Client: What surface does this antibody Fv cover?

Consultant: A largely helical, arginine-rich face of a MerR family transcriptional regulator from Actinomycetes, along with the neighbouring strands and loops. The structures and binding outcomes we discuss all come from computational prediction, not measurement.

Client: The target sequence is: MASNARGVFAISVAAEMASMEIQNLRVYERRGLIQPDRTAGGTRLYSPDDVDRLRRIGDLLEEGLNLVGIRHVLALEEEVAHLRRKLGR

The starting design, numbered sequentially along each chain, is: VH: QVQLVQSGAEVKKPGASVKVSCKASGYFFSPNFIHWVRQAPGQGLEWMGYIYGANGGAKYAQNFQDRVTMTRDTSISTAYMELSRLRSDDTAVYYCARGDNKSSMITFLAYWGQGTTVTVSS VL: DIVMSQSPSSLSASVGDRVTITCKSSQSLYVDDNNKNLLAWYQQKPGKSPKLLIYWASTRASGVPDRFSGSGSGTDFTLTISSLQPEDFATYYCQQVFDGPTFGQGTKLEIK

Modelled complex:
């Protein structure tokens, strides 16, 4: 299967898959929580990994974090995953 | 205190490349974005792009897309901007900058490096 | 790309004057998620890095004096300095952050 990092979903599809309003996805992009691909015409395309990230954002919002806090948690989770791969764990 | 300290001035010939560094301190590097903005002599500010600390994802302004590369090294909290195929009109001061978490936006640039002068002359 | 146009390109003023600088975008910068506008104002003195003055069109950044205020919505925005001080002679830039940030061309404020 092609990379789960490649953009394939339009914003309306990604929003539906994540159970979110479309405008929230635009907010999350501007706040640095998600970086979707763009077509040559500027249309946003979301990957399967982006949809998983959107769901994680939703979970963290329900836990009471604000968007800046969520950006920090997501960055730390990525760093931990990277370090674990280096250590073979 | 947030600080962004840039590498020193460069003199280059047309056709060469330049790589400017921006060392960050006083904040956690990974969740933040470093932007690059340049200013030609007597001219305004021109946004070049940004890089995300955690994964190195970058977004470039259209005018620079085929000539700019932004990278980072999280182990030393340093971002880099490399501009290739230099022309005389690339002579400018190059700034790195980042947002303030108080604004919640990655693009309201509250912290700036001191600037790096790049001179391109034949 | 969103084009940002500033007016005037330069002006001369005296200490104590009220100064107004305008910025117009080629499309609306209003977002309804928090009912705010994605616009910032920066001050830059010769030989220095830019300094963020105003974000969200009207919110003063930390440490910015009360004499600086931002207003406007949609496509038309204004930076006002209510009583000009000697340290306010600088170049001022607006910036949109709606999509692919772009700056206005700048307004140079000079001592009369």
């Amino acid at each position: 299967m092609a990379s789960n990092a490649r953009g394939v979903f339009a914003i309306s599809v990604a929003a539906e898959m994540a159970s979110m309003e479309i405008q929230n996805l635009r907010v999350y992009e501007r706040r640095g929580l998600i970086q979707p691909d763009r077509t040559a015409g500027g249309t946003r395309l979301y990957s399967p990994d982006d949809v998983d990230r959107l769901r994680r954002i939703g979970d963290l919002l329900e836990e009471g974090l604000n968007l800046v806090g969520i950006r920090h948690v997501l960055a730390l989770e990525e760093e931990v995953a990277h370090l674990r791969r280096k250590l073979g764990r | 205190q947030v600080q962004l300290v840039q590498s020193g001035a460069e003199v280059k010939k047309p056709g060469a490349s330049v790589k400017v560094s921006c060392k960050a301190s006083g904040y956690f590097f990974s969740p933040n974005f470093i932007h690059w903005v340049r200013q030609a002599p007597g001219q305004g500010l021109e946004w070049m792009g940004y890089i995300y600390g955690a994964n190195g994802g970058a977004k470039y302004a259209q005018n620079f897309q085929d000539r700019v590369t932004m990278t980072r090294d999280t182990s030393i909290s340093t971002a880099y901007m490399e501009l290739s195929r230099l022309r005389s009109d690339d002579t400018a001061v190059y700034y790195c900058a980042r947002g303030d978490n108080k604004s919640s936006m990655i693009t309201f640039l509250a912290y700036w490096g001191q600037g790096t002068t790049v001179t391109v002359s034949s | 790309d969103i084009v940002m146009s500033q007016s005037p390109s330069s002006l001369s003023a005296s200490v104590g004057d009220r100064v107004t600088i305008t910025c117009k975008s080629s499309q609306s910068l209003y977002v309804d998620d928090n009912n705010k506008n994605l616009l910032a104002w920066y001050q830059q003195k010769p030989g220095k890095s830019p300094k963020l003055l105003i974000y969200w069109a009207s919110t003063r950044a930390s440490g910015v004096p009360d004499r600086f205020s931002g207003s406007g919505s949609g496509t038309d925005f204004t930076l006002t300095i209510s009583s000009l001080q000697p340290e306010d002679f600088a170049t001022y830039y607006c910036q949109q952050v709606f999509d692919g940030p772009t700056f206005g061309q700048g307004t140079k404020l000079e001592i009369k």

Heavy-chain Met105 in CDR-H3 rests against target Arg30 and Arg31, while heavy-chain Ile34 in CDR-H1 makes no lasting contact. If we make Ile34Met + Met105Gly, do we lose affinity?

Consultant: Yes, predicted affinity falls sharply, and no reliable binding pose emerges. Glycine probably forfeits the packing against the arginines and loosens the loop, though neither substitution is tested alone.

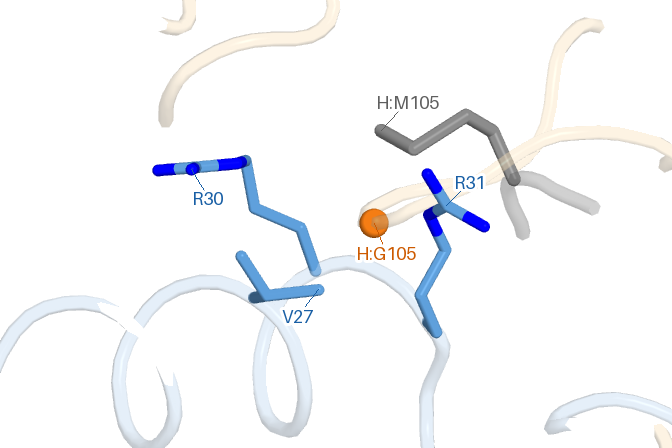
Heavy-chain Met105Gly is overlaid on the earlier pose, with the old side chain gray, the new residue orange and target Val27, Arg30 and Arg31 blue. In every panel, a dashed line is a polar contact in that particular model; the text goes by what most predictions agree on, which may be fewer bonds.

Client: Heavy-chain Tyr52 in CDR-H2 grazes target Gln35, Arg71, Ala75 and Glu78, and light-chain Val97 in CDR-L3 brushes target Arg30. Is Tyr52Leu + Val97Met a stronger binder than the running best, or a weaker one?

Consultant: A much weaker one, as modelled, with no dependable pose. Such faint contacts do not readily explain so large a loss.

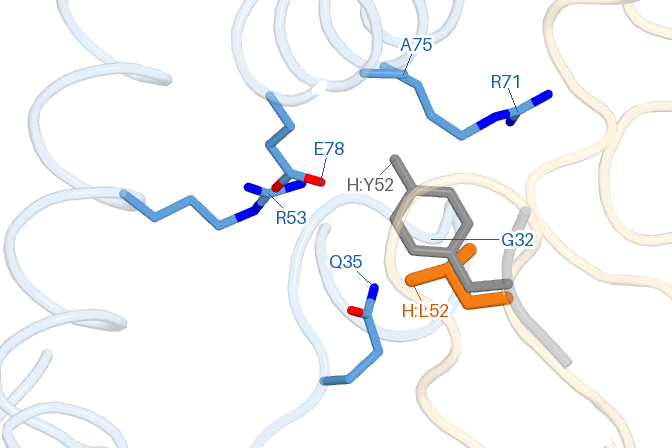
Heavy-chain Tyr52Leu is overlaid on the earlier pose near target Gln35, Arg71, Ala75 and Glu78.

Client: Light-chain Asp33 in CDR-L1 lies against target Val27. Is Asp33Phe deleterious to binding?

Consultant: Yes, it is predicted to be severely deleterious here, and the Fv cannot be placed with confidence. This loop may need negative charge near target Arg30 and Arg31.

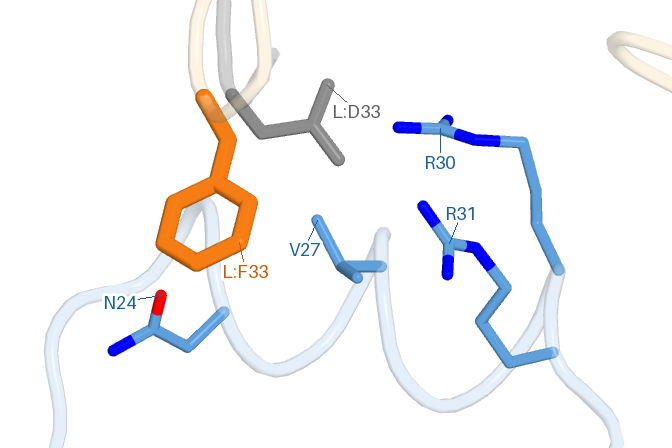
Light-chain Asp33Phe is overlaid on the earlier pose near target Val27, Arg30 and Arg31.

Client: Would swapping the running best for heavy-chain Tyr52Thr, replacing just that lightly touching tyrosine, improve our hit?

Consultant: No, it is a major predicted setback, with no trustworthy pose. Both candidates lacking this tyrosine fare badly, so its ring may support the shape of the binding surface.

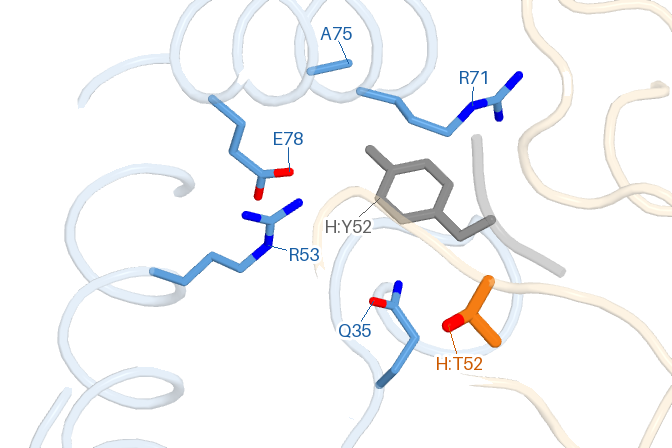
Heavy-chain Tyr52Thr is overlaid on the earlier pose near target Gln35, Arg53 and Arg71.

Client: Heavy-chain Ile106 in CDR-H3 sits against target Gly32. If we make Ile106Gln, do we lose affinity?

Consultant: Yes, computed affinity drops steeply, and the pose is uncertain. Glycine leaves the target backbone open to close packing, which a compact hydrophobic side chain probably does better than a flexible polar one.

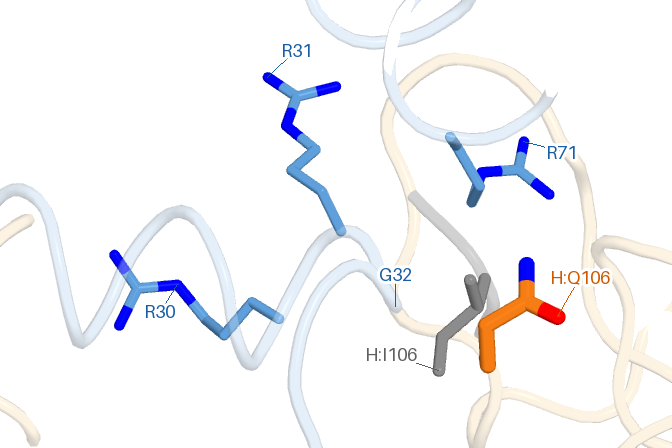
Heavy-chain Ile106Gln appears with target Arg30, Arg31, Gly32 and Arg71.

Client: At that same contact, does heavy-chain Ile106Trp give a stronger binder than the running best, or a weaker one?

Consultant: A far weaker one is predicted, again without a credible pose. Hydrophobicity alone seems insufficient; tryptophan may simply be too bulky.

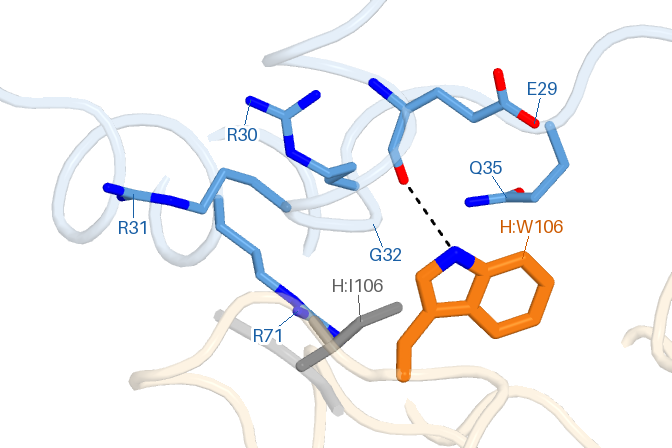
Heavy-chain Ile106Trp appears with target Arg30, Arg31, Gly32 and Gln35.

Client: Heavy-chain Ser104 in CDR-H3 touches target Arg31, and light-chain Asp33 touches target Val27. Is Ser104Gly + Asp33Phe deleterious?

Consultant: Yes, strongly so in the prediction, which leaves the pose unresolved. Asp33Phe alone already does comparable harm, so we cannot judge the glycine. The starting design remains the running best.

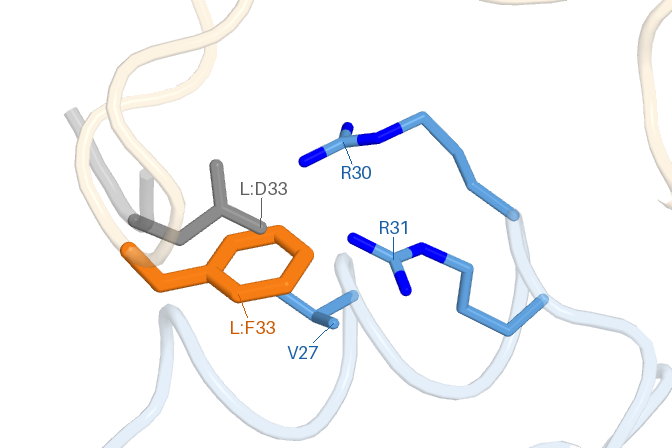
Light-chain Asp33Phe is overlaid on the earlier pose beside target Val27, Arg30 and Arg31.

Client: Heavy-chain Asn101 in CDR-H3 contacts target Val68 and hydrogen-bonds to target Arg71. Would moving to Asn101Glu improve our hit?

Consultant: Yes, predicted binding improves, and this becomes the running best. The glutamate forms a salt bridge with target Arg71, and that charge pairing probably drives the gain. Elsewhere, heavy-chain Tyr50 now meets target Gln35, and light-chain Phe98 gains a backbone hydrogen bond to target Arg30.

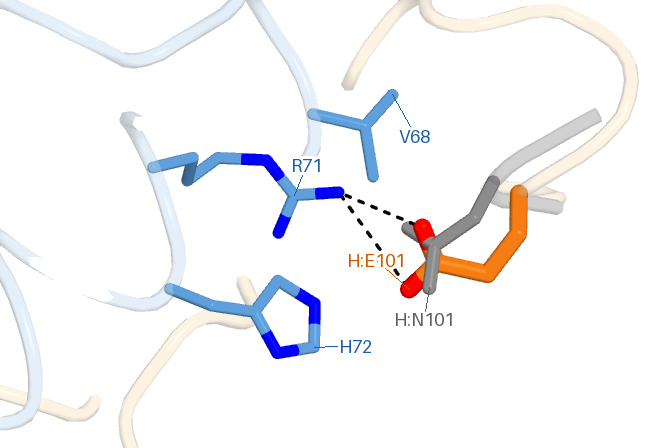
Heavy-chain Asn101Glu appears with target Val68, Arg71 and His72.

Client: Light-chain Val31 in CDR-L1 only skims target Arg30. If we add Val31Glu, do we lose affinity?

Consultant: No, we are predicted to gain it, so the substitution carries forward. The glutamate lies against target Val27 and forms salt bridges with target Arg30 and Arg31, apparently supplying reach and charge that valine lacks. Heavy-chain Ser104 also switches from packing to hydrogen bonding with target Arg31.

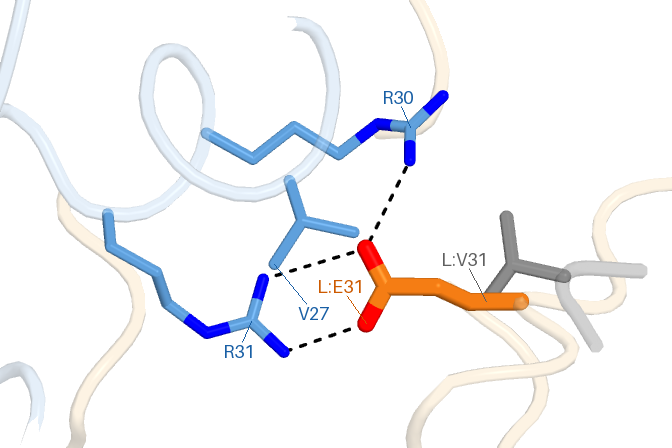
Light-chain Val31Glu appears with target Val27, Arg30 and Arg31.

Client: Heavy-chain Ile106 covers target Gly32 and now shares a backbone hydrogen bond with target Arg30. Light-chain Phe98 in CDR-L3 both leans on and hydrogen-bonds to that arginine. Is Ile106Phe + Phe98Leu stronger or weaker than the running best?

Consultant: Weaker, by prediction. The new phenylalanine touches target Arg30, Arg31 and Gly32, and the leucine still meets Arg30, but both backbone bonds disappear. Heavy-chain Tyr50 and Lys59 also lose target Gln35, and Lys59 sits near the like charge of target Arg38. The interface may be shifting, though neither substitution can be singled out.

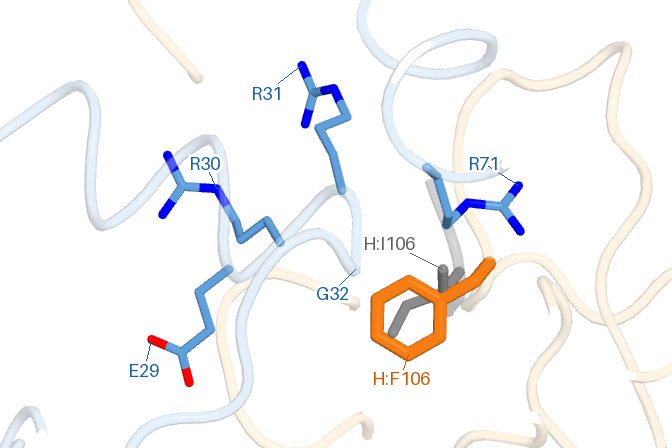
Heavy-chain Ile106Phe appears with target Arg30, Arg31 and Gly32.

Client: Heavy-chain Ser104 hydrogen-bonds to target Arg31. Is Ser104Asp deleterious?

Consultant: No, it is computed to be neutral, and serine stays. The aspartate makes a salt bridge with target Arg31 and a backbone hydrogen bond to target Arg71. Meanwhile, heavy-chain Lys59 trades its bonds to target Gln35 and Pro36 for a salt bridge with target Glu29 and an unfavorable approach to target Arg38. Gains and losses plausibly cancel.

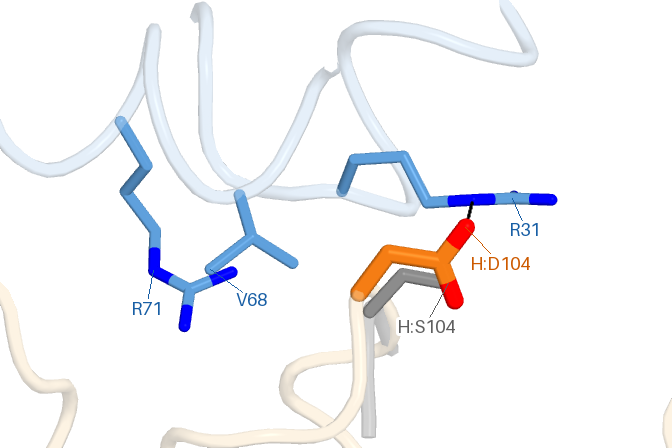
Heavy-chain Ser104Asp appears with target Arg31, Val68 and Arg71.

Client: Light-chain Asp99 in CDR-L3 forms salt bridges with target Arg38 and Arg44. Would switching to Asp99Thr improve our hit?

Consultant: No, expect a large setback. Threonine holds no stable target contact, and other interactions lapse, including the salt bridge from heavy-chain Lys59 to target Asp37. The aspartate's charge probably anchors this edge of the interface.

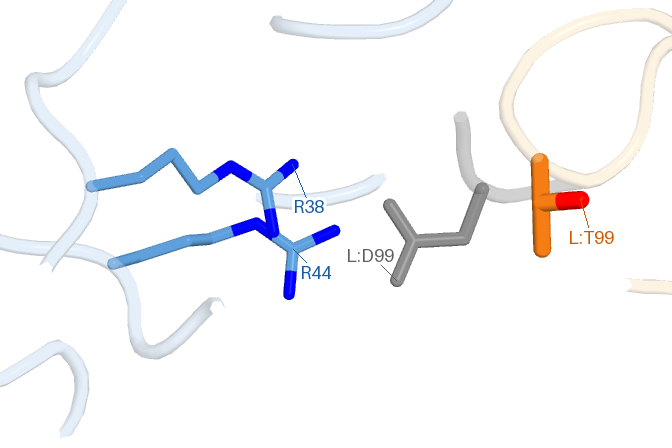
Light-chain Asp99Thr appears with target Arg38 and Arg44.

Client: Light-chain Asn34 in CDR-L1 scarcely reaches target Arg31. If we make Asn34Gln, do we lose affinity?

Consultant: No, modelled affinity is kept, and the running best stands. Glutamine is just as peripheral, although light-chain Asp33 gains a salt bridge with target Arg31. Exchanging one amide for another here seems to matter little.

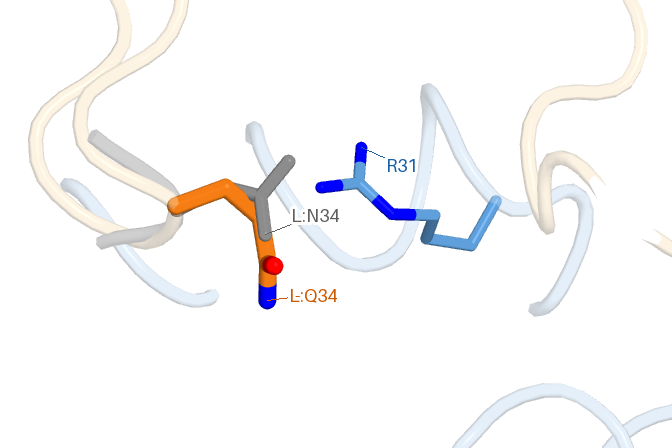
Light-chain Asn34Gln appears with target Arg31.

Client: Light-chain Leu38 in CDR-L1 presses against target Arg30. Is the Leu38Asp candidate a stronger binder or a weaker one?

Consultant: Neither; it is predicted to bind equivalently, so leucine stays. The aspartate forms a salt bridge with target Arg30, while light-chain Glu31 and Asp33 give up target Val27 for other contacts. With Glu31 already paired to that arginine, another acid may add little.

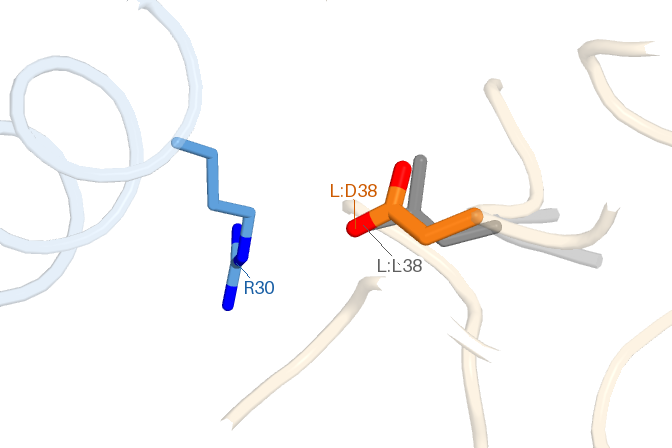
Light-chain Leu38Asp appears with target Arg30.

Client: Heavy-chain Ser30 in CDR-H1 hydrogen-bonds to target Glu79, and light-chain Asp33 still touches target Val27. Is Ser30Leu + Asp33Phe deleterious?

Consultant: No; it is predicted to be advantageous, and both substitutions are kept. The leucine rests on target Glu79, while the phenylalanine spans hydrophobic target Val27 and Leu67. Heavy-chain Tyr52 also gains a hydrogen bond to target Arg53. Unlike the earlier Asp33Phe candidates, this one has light-chain Glu31, which may supply the loop's negative charge and free position 33 for packing. However, heavy-chain Glu101 and Leu30 also differ, so the credit cannot be assigned.

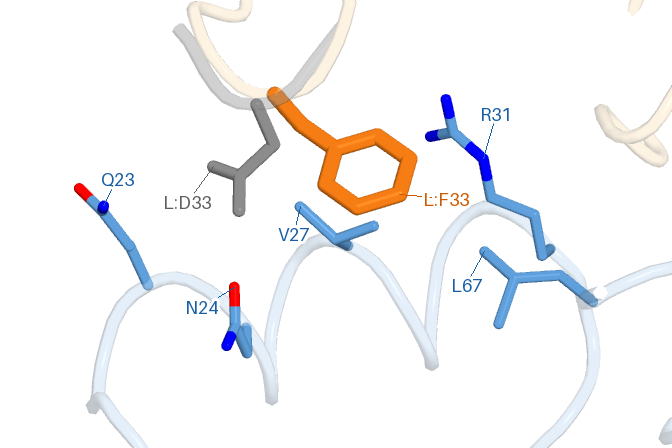
Light-chain Asp33Phe appears with target Val27, Arg31 and Leu67.

Client: Which design is best overall?

Consultant: The one combining heavy-chain Ser30Leu + Asn101Glu with light-chain Val31Glu + Asp33Phe. It has a confidently modelled interface and is predicted to bind far better than the start. Its sequence is: VH: QVQLVQSGAEVKKPGASVKVSCKASGYFFLPNFIHWVRQAPGQGLEWMGYIYGANGGAKYAQNFQDRVTMTRDTSISTAYMELSRLRSDDTAVYYCARGDEKSSMITFLAYWGQGTTVTVSS VL: DIVMSQSPSSLSASVGDRVTITCKSSQSLYEDFNNKNLLAWYQQKPGKSPKLLIYWASTRASGVPDRFSGSGSGTDFTLTISSLQPEDFATYYCQQVFDGPTFGQGTKLEIK

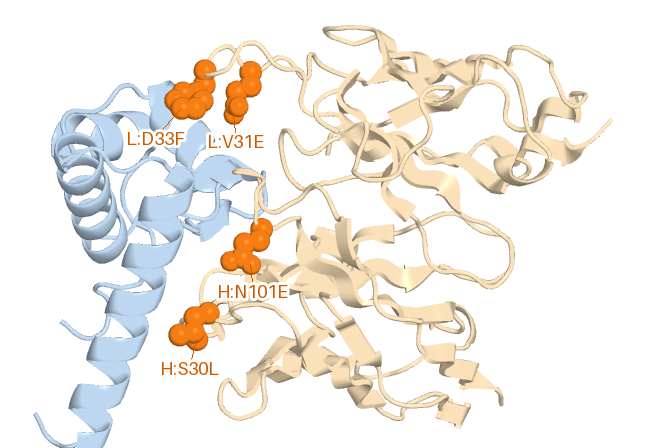
The whole final complex shows the target in pale blue, the binder in pale orange and side chains that differ from the start as orange spheres.

Client: So what does this target want from a binder?

Consultant: The predictions favor well-placed acids: light-chain Glu31 facing target Arg30 and Arg31, light-chain Asp99 facing target Arg38 and Arg44, and heavy-chain Glu101, which first pairs with target Arg71 but hydrogen-bonds to target His72 in the final design.

They also favor closely fitted hydrophobic packing, with heavy-chain Met105 and Ile106 over target Arg30 to Gly32, and keeping the rings of heavy-chain Tyr52 and light-chain Phe98. The evidence for Met105 and Phe98 comes only from paired substitutions. Light-chain Phe33 and heavy-chain Leu30 are favored together once the new acids are present.

They argue against polar or bulky replacements for heavy-chain Ile106, neutralizing light-chain Asp99, or removing light-chain Asp33 without compensation nearby. Extra acids aimed at already paired arginines bring no clear predicted gain.